The most distinctive residue at this site was a loop arginine, with a charged tip on a long, partly greasy stem, close to a nonpolar patch of strands and helix. The target was a PilT domain protein from the Parcubacteria group, and the binder was a 73-residue minibinder. Every structure and outcome here came from prediction rather than measurement, so effects on binding are informed guesses.

Target sequence: MLVVLDTNVVVSAILWKGRLAPLFELLNRRVLTPCFNPETVAELFRVADYPHIFKQSRRMGTDLKSVFARVVEAGIVVEDVKISETVPDDPSDEKFLACAVVARANFIISGDSHLLRLGMFRDIPILSPRMFLAIFKKEI

Starting binder: QDEIVRELEEIIKAPMREAAQELMRALRRVEEGDGDDEELEEELDRALKEFLEIRSLYERVLDLLEEYRRRRR

Co-folded model of the target and the binder:
Amino acid sequence: MLVVLDTNVVVSAILWKGRLAPLFELLNRRVLTPCFNPETVAELFRVADYPHIFKQSRRMGTDLKSVFARVVEAGIVVEDVKISETVPDDPSDEKFLACAVVARANFIISGDSHLLRLGMFRDIPILSPRMFLAIFKKEI
Amino acid sequence: QDEIVRELEEIIKAPMREAAQELMRALRRVEEGDGDDEELEEELDRALKEFLEIRSLYERVLDLLEEYRRRRR
Repeated sequence: MLVVLDTNVVVSAILWKGRLAPLFELLNRRVLTPCFNPETVAELFRVADYPHIFKQSRRMGTDLKSVFARVVEAGIVVEDVKISETVPDDPSDEKFLACAVVARANFIISGDSHLLRLGMFRDIPILSPRMFLAIFKKEI
Repeated sequence: QDEIVRELEEIIKAPMREAAQELMRALRRVEEGDGDDEELEEELDRALKEFLEIRSLYERVLDLLEEYRRRRR
């Protein structure tokens, strides 16, 4: 199953292993195949250096950039493209929508209200992590 | 021609949109807890299966169309 994860979902699944730990397990079991493009990869590695994220990675004893590299390598990386349709008010969300279209993702998983407000983009559902994990509640 | 390819893509979009909308409705009903949990789970499973099947068909059609374009030289 091909999924696009927004950056905060990826970071949270790795560092704050509470309610999103099942999502990281589905990635490790290869039930989910994460999709990226150069812009989403760049953002992922950029946020690893943010003070609050770096501090949390130290508390967990996690080499966050090494984990990101493994997640990206286990997934697929597609080309950056410009989408011609009107996009959300937050231009930083465009890269996730473009990634999902080019990769032919089944879902976009995001906690961002701007993305969630769309409901879907080009018939690709946009789900919160909580709604998405409801699909797998039998398998936990 | 490229116009024929575009028309075929549009024909497949409507069933895919309908399946996506039904999946979203089933997910919202599960989140709201409106009804019997077992019935809601069965509805969700059915909607998910239909969505994934139509999605898989759409991808195969796109692959065939890309193959058709490559053979036009």

That arginine was the target's Arg104, approached by the binder's second helix. The patch included the target's Phe107, Pro125, Leu127, Met131 and Ile135. Each candidate carried substitutions in the binder and was compared with the reference, the best design up to that point.

## Candidate 1: positions 27, 41, 62 and 63

Aspartate in place of Leu27, alanine in place of Glu41, phenylalanine in place of Leu62 and leucine in place of Asp63 underperformed badly in silico. No reliable complex emerged. Leu27 had rested on the target's Leu127 and Met131, where a charge would probably be costly, but the acids that paired with its Lys137 and Arg104 were removed too.

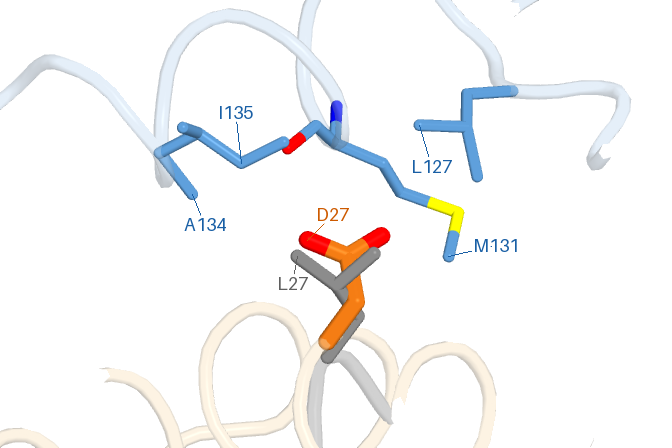
Aspartate in place of Leu27 near the target's Leu127 and Met131, with old side chains gray, new ones orange and target residues blue. The close-ups each come from a single predicted structure, whose polar contacts are dashed; the text goes by what most predictions agree on, which may be fewer bonds.

## Candidate 2: position 51

Alanine in place of Phe51 was predicted to weaken binding sharply. The ring had lain against the target's Phe107 and Pro125, and without it the binder could not be placed with confidence. A methyl group presumably left too much of that surface uncovered.

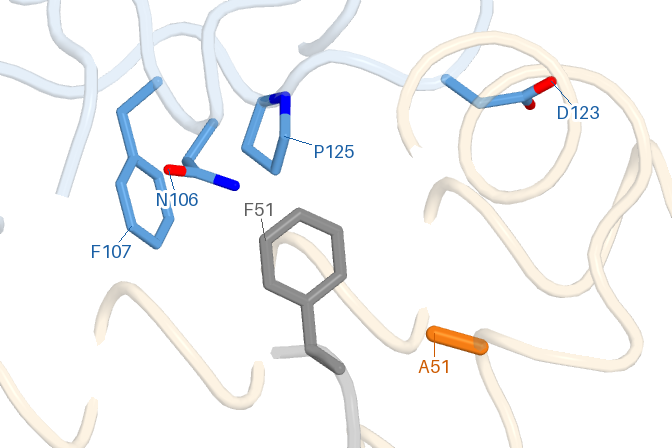
Alanine in place of Phe51 beside the target's Phe107 and Pro125.

## Candidate 3: position 66

Aspartate in place of Glu66 made no appreciable difference in silico. The shorter acid still formed a salt bridge with the target's Arg104, whose flexibility may have absorbed the change. The reference kept glutamate.

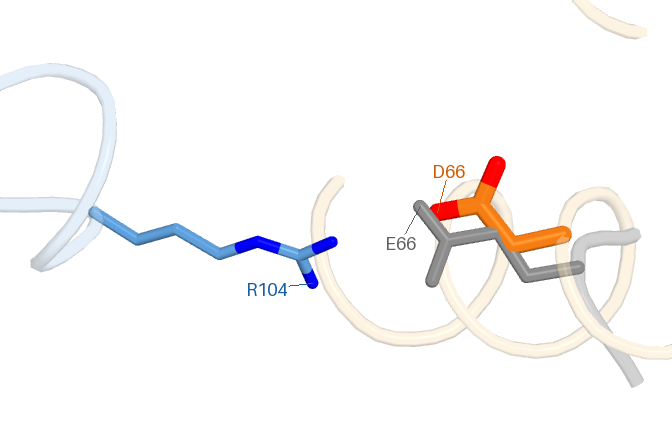
Aspartate in place of Glu66 with the target's Arg104.

## Candidate 4: positions 13, 27, 41 and 51

Glutamate in place of Lys13, isoleucine in place of Leu27, lysine in place of Glu41 and leucine in place of Phe51 together underperformed in silico. The binding mode became uncertain. Losing the ring against the target's Phe107 was one plausible cause, and reversing the charge that had paired with its Lys137 was another.

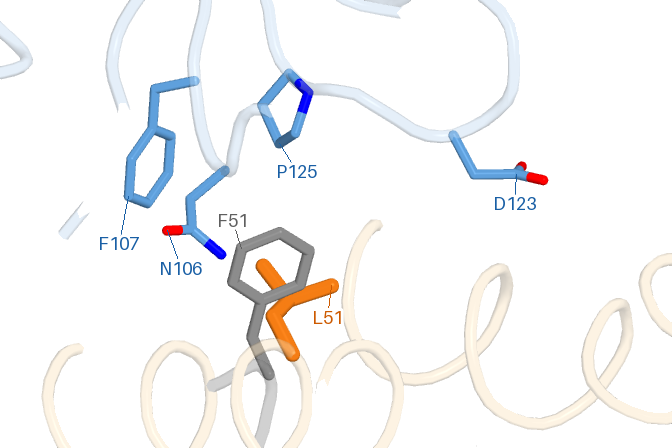
Leucine in place of Phe51 near the target's Phe107 and Pro125.

## Candidate 5: position 45

Alanine in place of Asp45 was predicted to weaken binding. The aspartate had formed a salt bridge with the target's Lys138, which alanine could not do. An acid may have suited this basic edge, although the variant gave no dependable geometry to check.

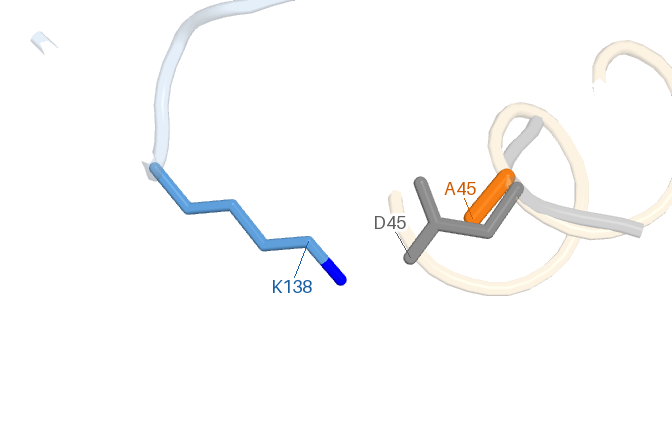
Alanine in place of Asp45 near the target's Lys138.

## Candidate 6: positions 17, 30, 44 and 55

With asparagine in place of Arg17, glycine in place of Val30, arginine in place of Leu44 and alanine in place of Arg55, the design fell far behind in silico. No convincing arrangement was found. Arg17 had paired with the target's Asp123, and Arg55 had hydrogen-bonded to the backbone of its Ala105. Either loss could have mattered, as could glycine's tendency to loosen a helix.

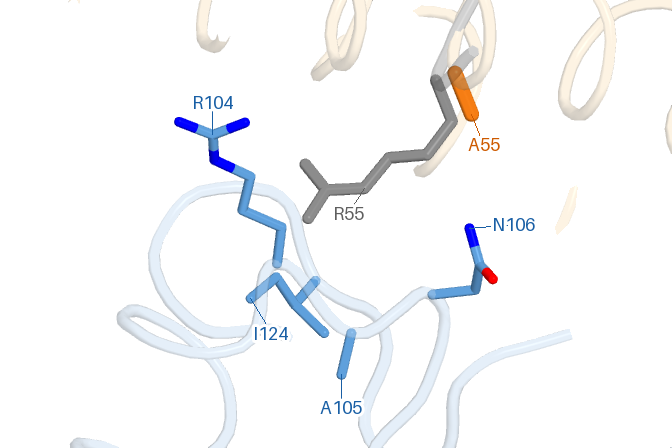
Alanine in place of Arg55 beside the target's Arg104, Ala105 and Asn106.

## Candidate 7: position 59

Isoleucine in place of Glu59 outperformed the reference by a wide margin in silico. Both side chains leaned on the target's Arg104, but the glutamate had made no salt bridge there. A hydrocarbon probably matched the arginine's stem better and avoided shielding an unpaired charge from water. This became the reference.

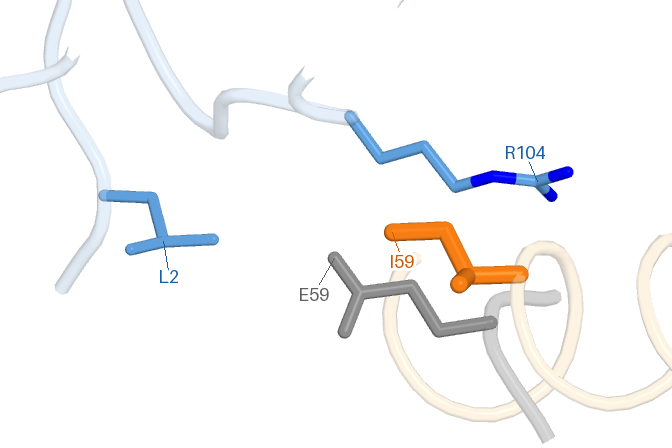
Isoleucine in place of Glu59 with the target's Arg104 and Leu2.

## Candidate 8: positions 23, 48, 55 and 62

Isoleucine in place of Leu23, tryptophan in place of Leu48, methionine in place of Arg55 and isoleucine in place of Leu62 were predicted to weaken binding greatly. The binder had no well-defined placement. Methionine could not reproduce the hydrogen bond to the target's Ala105, and tryptophan may have crowded its Ile135, but neither was tested alone.

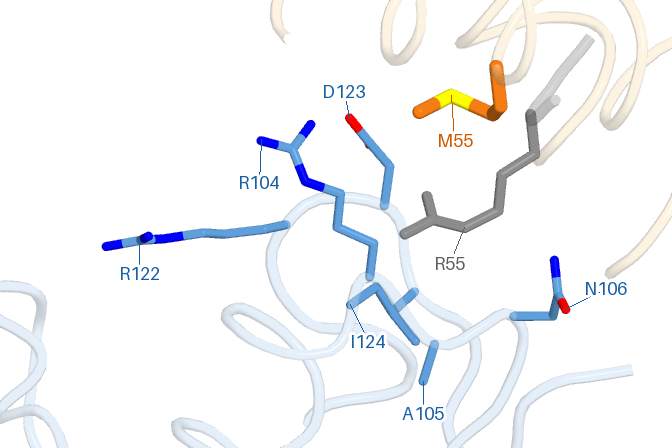
Methionine in place of Arg55 near the target's Ala105 and Asn106.

## Candidate 9: position 62

Tyrosine in place of Leu62 underperformed in silico. Leucine had only grazed the target's Arg104, and the ring found no lasting partner. The binder's Glu31 gained contact with the target's Arg130, but Glu66 lost its salt bridge to Arg104, perhaps an unfavorable trade. Leucine stayed.

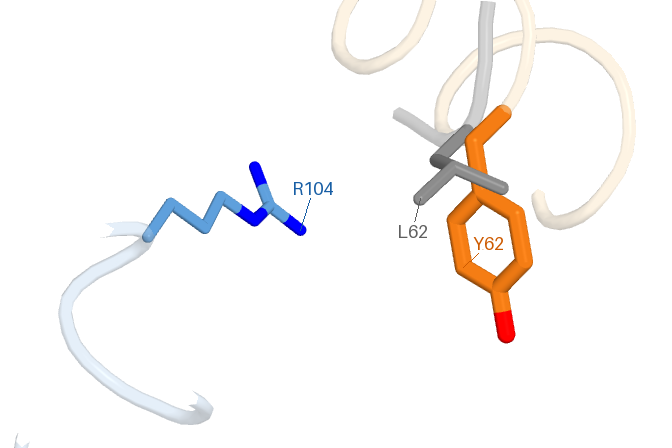
Tyrosine in place of Leu62 near the target's Arg104.

## Candidate 10: position 45

Leucine in place of Asp45 was predicted to weaken binding. In this reference the aspartate merely brushed the target's Lys138, while leucine made no consistent contact and the binder's Leu52 left the target's Asn106. As with alanine, the lost charge may have mattered, though the contacts explained little.

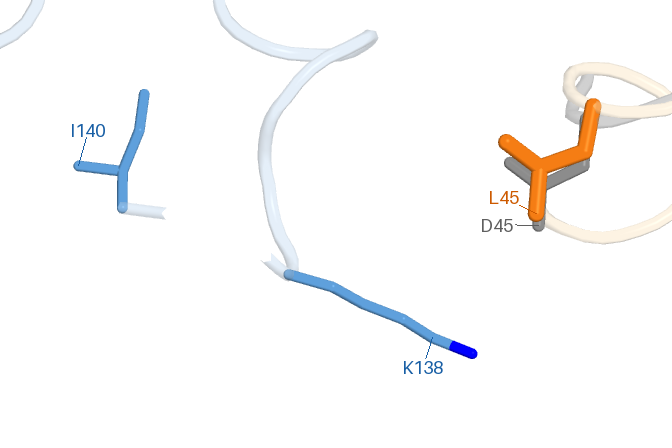
Leucine in place of Asp45 near the target's Lys138 and Ile140.

## Candidate 11: positions 17, 27, 31 and 66

A candidate with tyrosine in place of Arg17, asparagine in place of Leu27, alanine in place of Glu31 and glycine in place of Glu66 underperformed heavily in silico. Its position on the target was unresolved. It gave up the charges that had paired with the target's Asp123 and Arg104 and made the side chain facing its Leu127 polar, leaving several plausible causes.

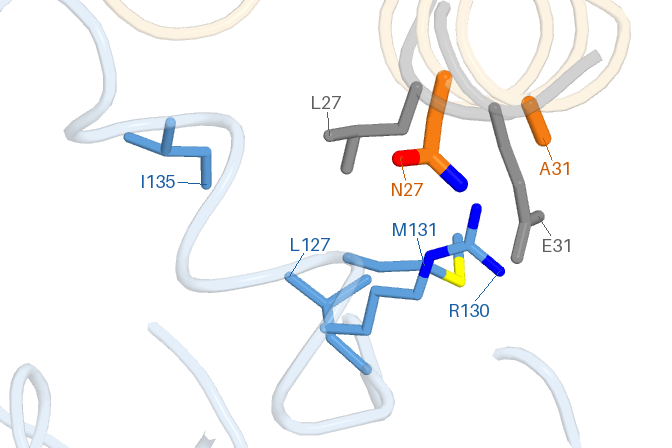
Asparagine in place of Leu27 and alanine in place of Glu31 near the target's Leu127 and Met131.

## Candidate 12: positions 23, 27, 51 and 62

Phenylalanine in place of Leu23, valine in place of Leu27, tyrosine in place of Phe51 and tyrosine in place of Leu62 were predicted to strengthen binding. Leu23 had reached only the target's Phe107, whereas Phe23 also covered its Pro125, Leu127 and Ile135. Val27 stayed against the target's Leu127 and Met131, possibly leaving room for that ring.

Tyr51 preserved the old ring's packing and added a hydrogen bond to the backbone of the target's Asn106. Tyr62, unhelpful alone, now lay against the target's Arg104, so its role seemed to depend on context. No single substitution could be credited, and all four entered the reference.

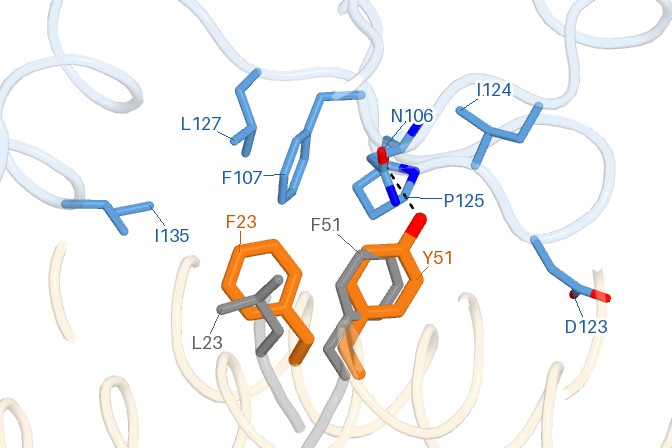
Tyrosine in place of Phe51 and phenylalanine in place of Leu23 with the target's Asn106, Phe107, Pro125 and Leu127.

## Candidate 13: position 2

Glutamate in place of Asp2 left predicted binding essentially unchanged. Neither acid engaged the target in any sustained way, and the charge was the same. The substitution was not kept.

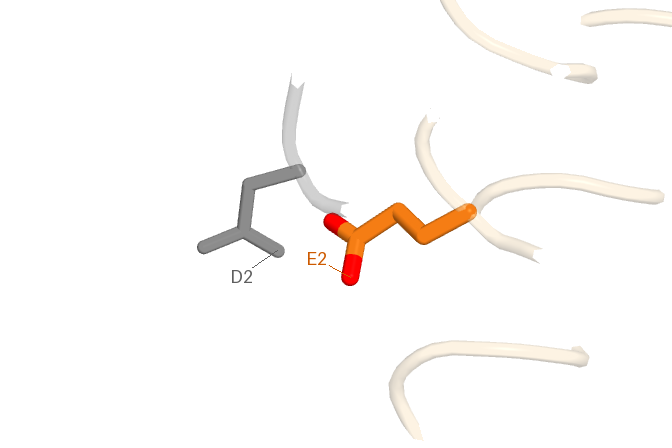
Glutamate in place of Asp2, with no target residue close enough to draw.

## Candidate 14: positions 20, 23, 24 and 28

Leucine in place of Ala20, asparagine in place of Phe23, valine in place of Met24 and glutamate in place of Arg28 produced a steep drop in silico. No trustworthy complex was obtained. Phe23 and Met24 had both covered the target's Pro125 and Leu127, so shrinking them probably hollowed out the interface. Leucine may also have crowded the target's Asp123.

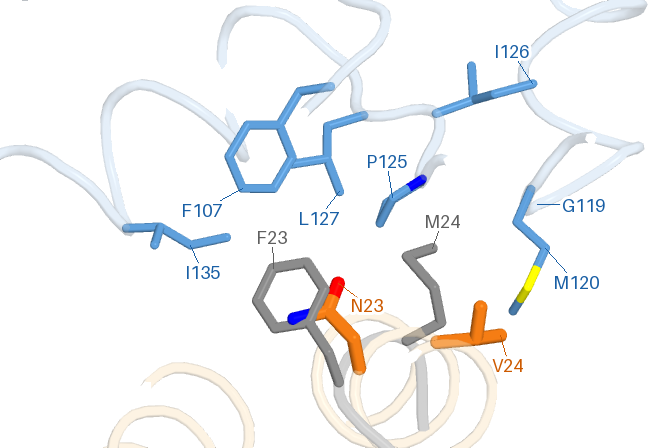
Asparagine in place of Phe23 and valine in place of Met24 near the target's Phe107, Pro125 and Leu127.

## Candidate 15: position 27

Phenylalanine in place of Val27 was predicted to weaken binding severely. The ring retained contact with the target's Leu127 and Met131 and reached its Ile135, but the binder's Val30 and Glu31 both came away from Met131. The extra bulk seemed to prop that part of the helix off the surface.

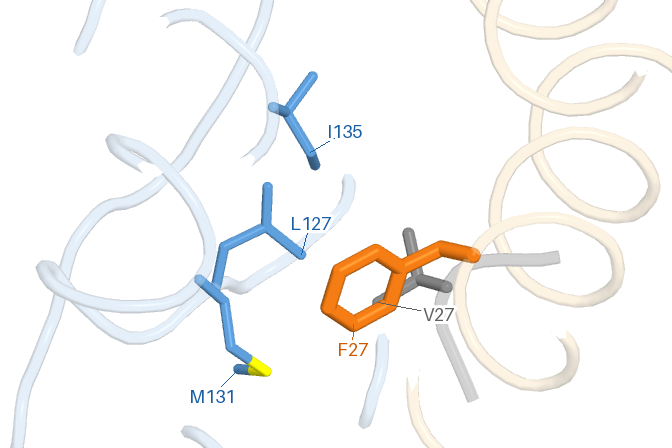
Phenylalanine in place of Val27 with the target's Leu127, Met131 and Ile135.

## Candidate 16: positions 17, 51, 55 and 62

Tyrosine in place of Arg17, tryptophan in place of Tyr51, threonine in place of Arg55 and glutamine in place of Tyr62 left the design far below the reference in silico. The docking was unreliable. The side chains that had bonded to the target's Asp123 and to the backbone of its Ala105 and Asn106 were all replaced, so tryptophan's bulk was only one suspect.

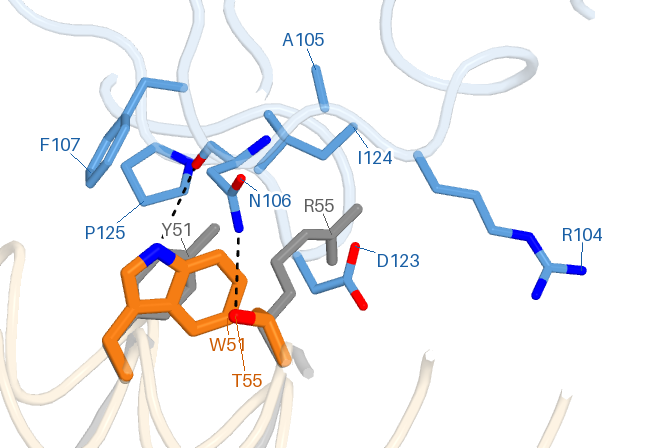
Tryptophan in place of Tyr51 and threonine in place of Arg55 near the target's Ala105, Asn106 and Phe107.

## Candidate 17: positions 23, 45, 55 and 59

Glutamate in place of Phe23, glutamate in place of Asp45, tyrosine in place of Arg55 and leucine in place of Ile59 were predicted to weaken binding substantially. The model settled on no clear complex. A charge facing the target's Phe107 and Leu127 was a likely liability, as was losing the arginine that reached its Ala105. The milder substitutions could not be judged separately.

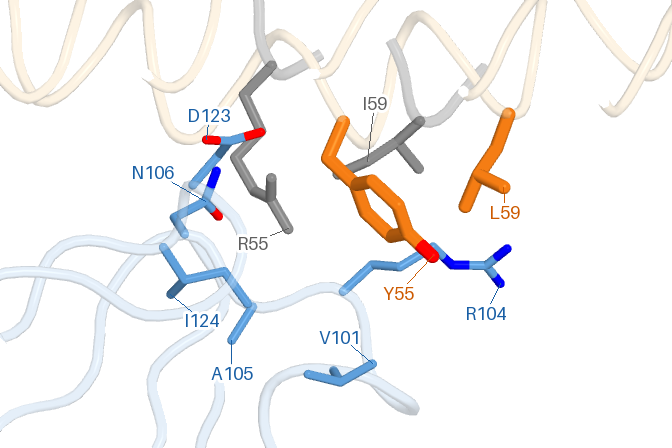
Tyrosine in place of Arg55 and leucine in place of Ile59 near the target's Arg104 and Ala105.

## Candidate 18: position 16

Histidine in place of Met16 performed on a par with the reference in silico. Each side chain rested on the target's Asp123, suggesting some tolerance at this spot. Methionine was retained.

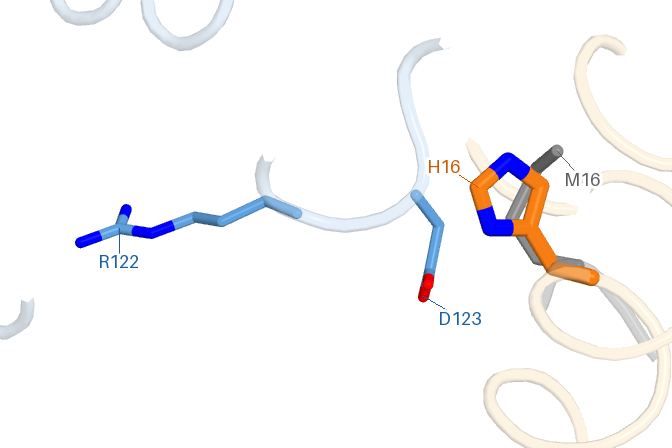
Histidine in place of Met16 beside the target's Arg122 and Asp123.

## What this target wants from a binder

The best design was candidate 12, which carried Phe23, Val27, Tyr51, Ile59 and Tyr62. It far outperformed the start in silico, and its interface was predicted with confidence.

Final binder: QDEIVRELEEIIKAPMREAAQEFMRAVRRVEEGDGDDEELEEELDRALKEYLEIRSLYIRVYDLLEEYRRRRR

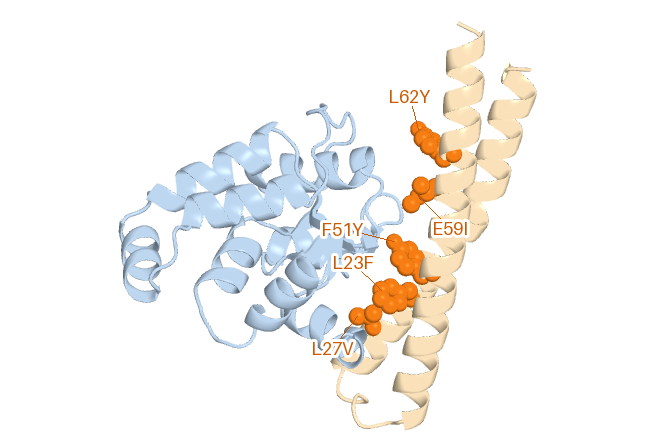
The final complex, with the target pale blue, the binder pale orange and side chains that differ from the start as orange spheres.

The predictions favored nonpolar cover for the target's Phe107, Pro125, Leu127, Met131 and Ile135. The binder supplied it with rings at 23 and 51, methionine at 24 and a modest aliphatic residue at 27. Single substitutions argued against alanine at 51 and, with Phe23 present, against phenylalanine at 27. Polar residues at 23 or 27 appeared only in losing combinations.

Around the target's Arg104, the clearest predicted gain came from isoleucine at binder position 59, with Asp63 supplying a salt bridge and Tyr62 favored only as part of a combination. The binder's Arg17 paired with the target's Asp123, while Arg55 and Tyr51 hydrogen-bonded to the backbone of its Ala105 and Asn106. Both arginines looked worth keeping, though neither was changed alone. The predictions also favored keeping the binder's Asp45 over a nonpolar replacement, even though it had no steady partner in the final complex.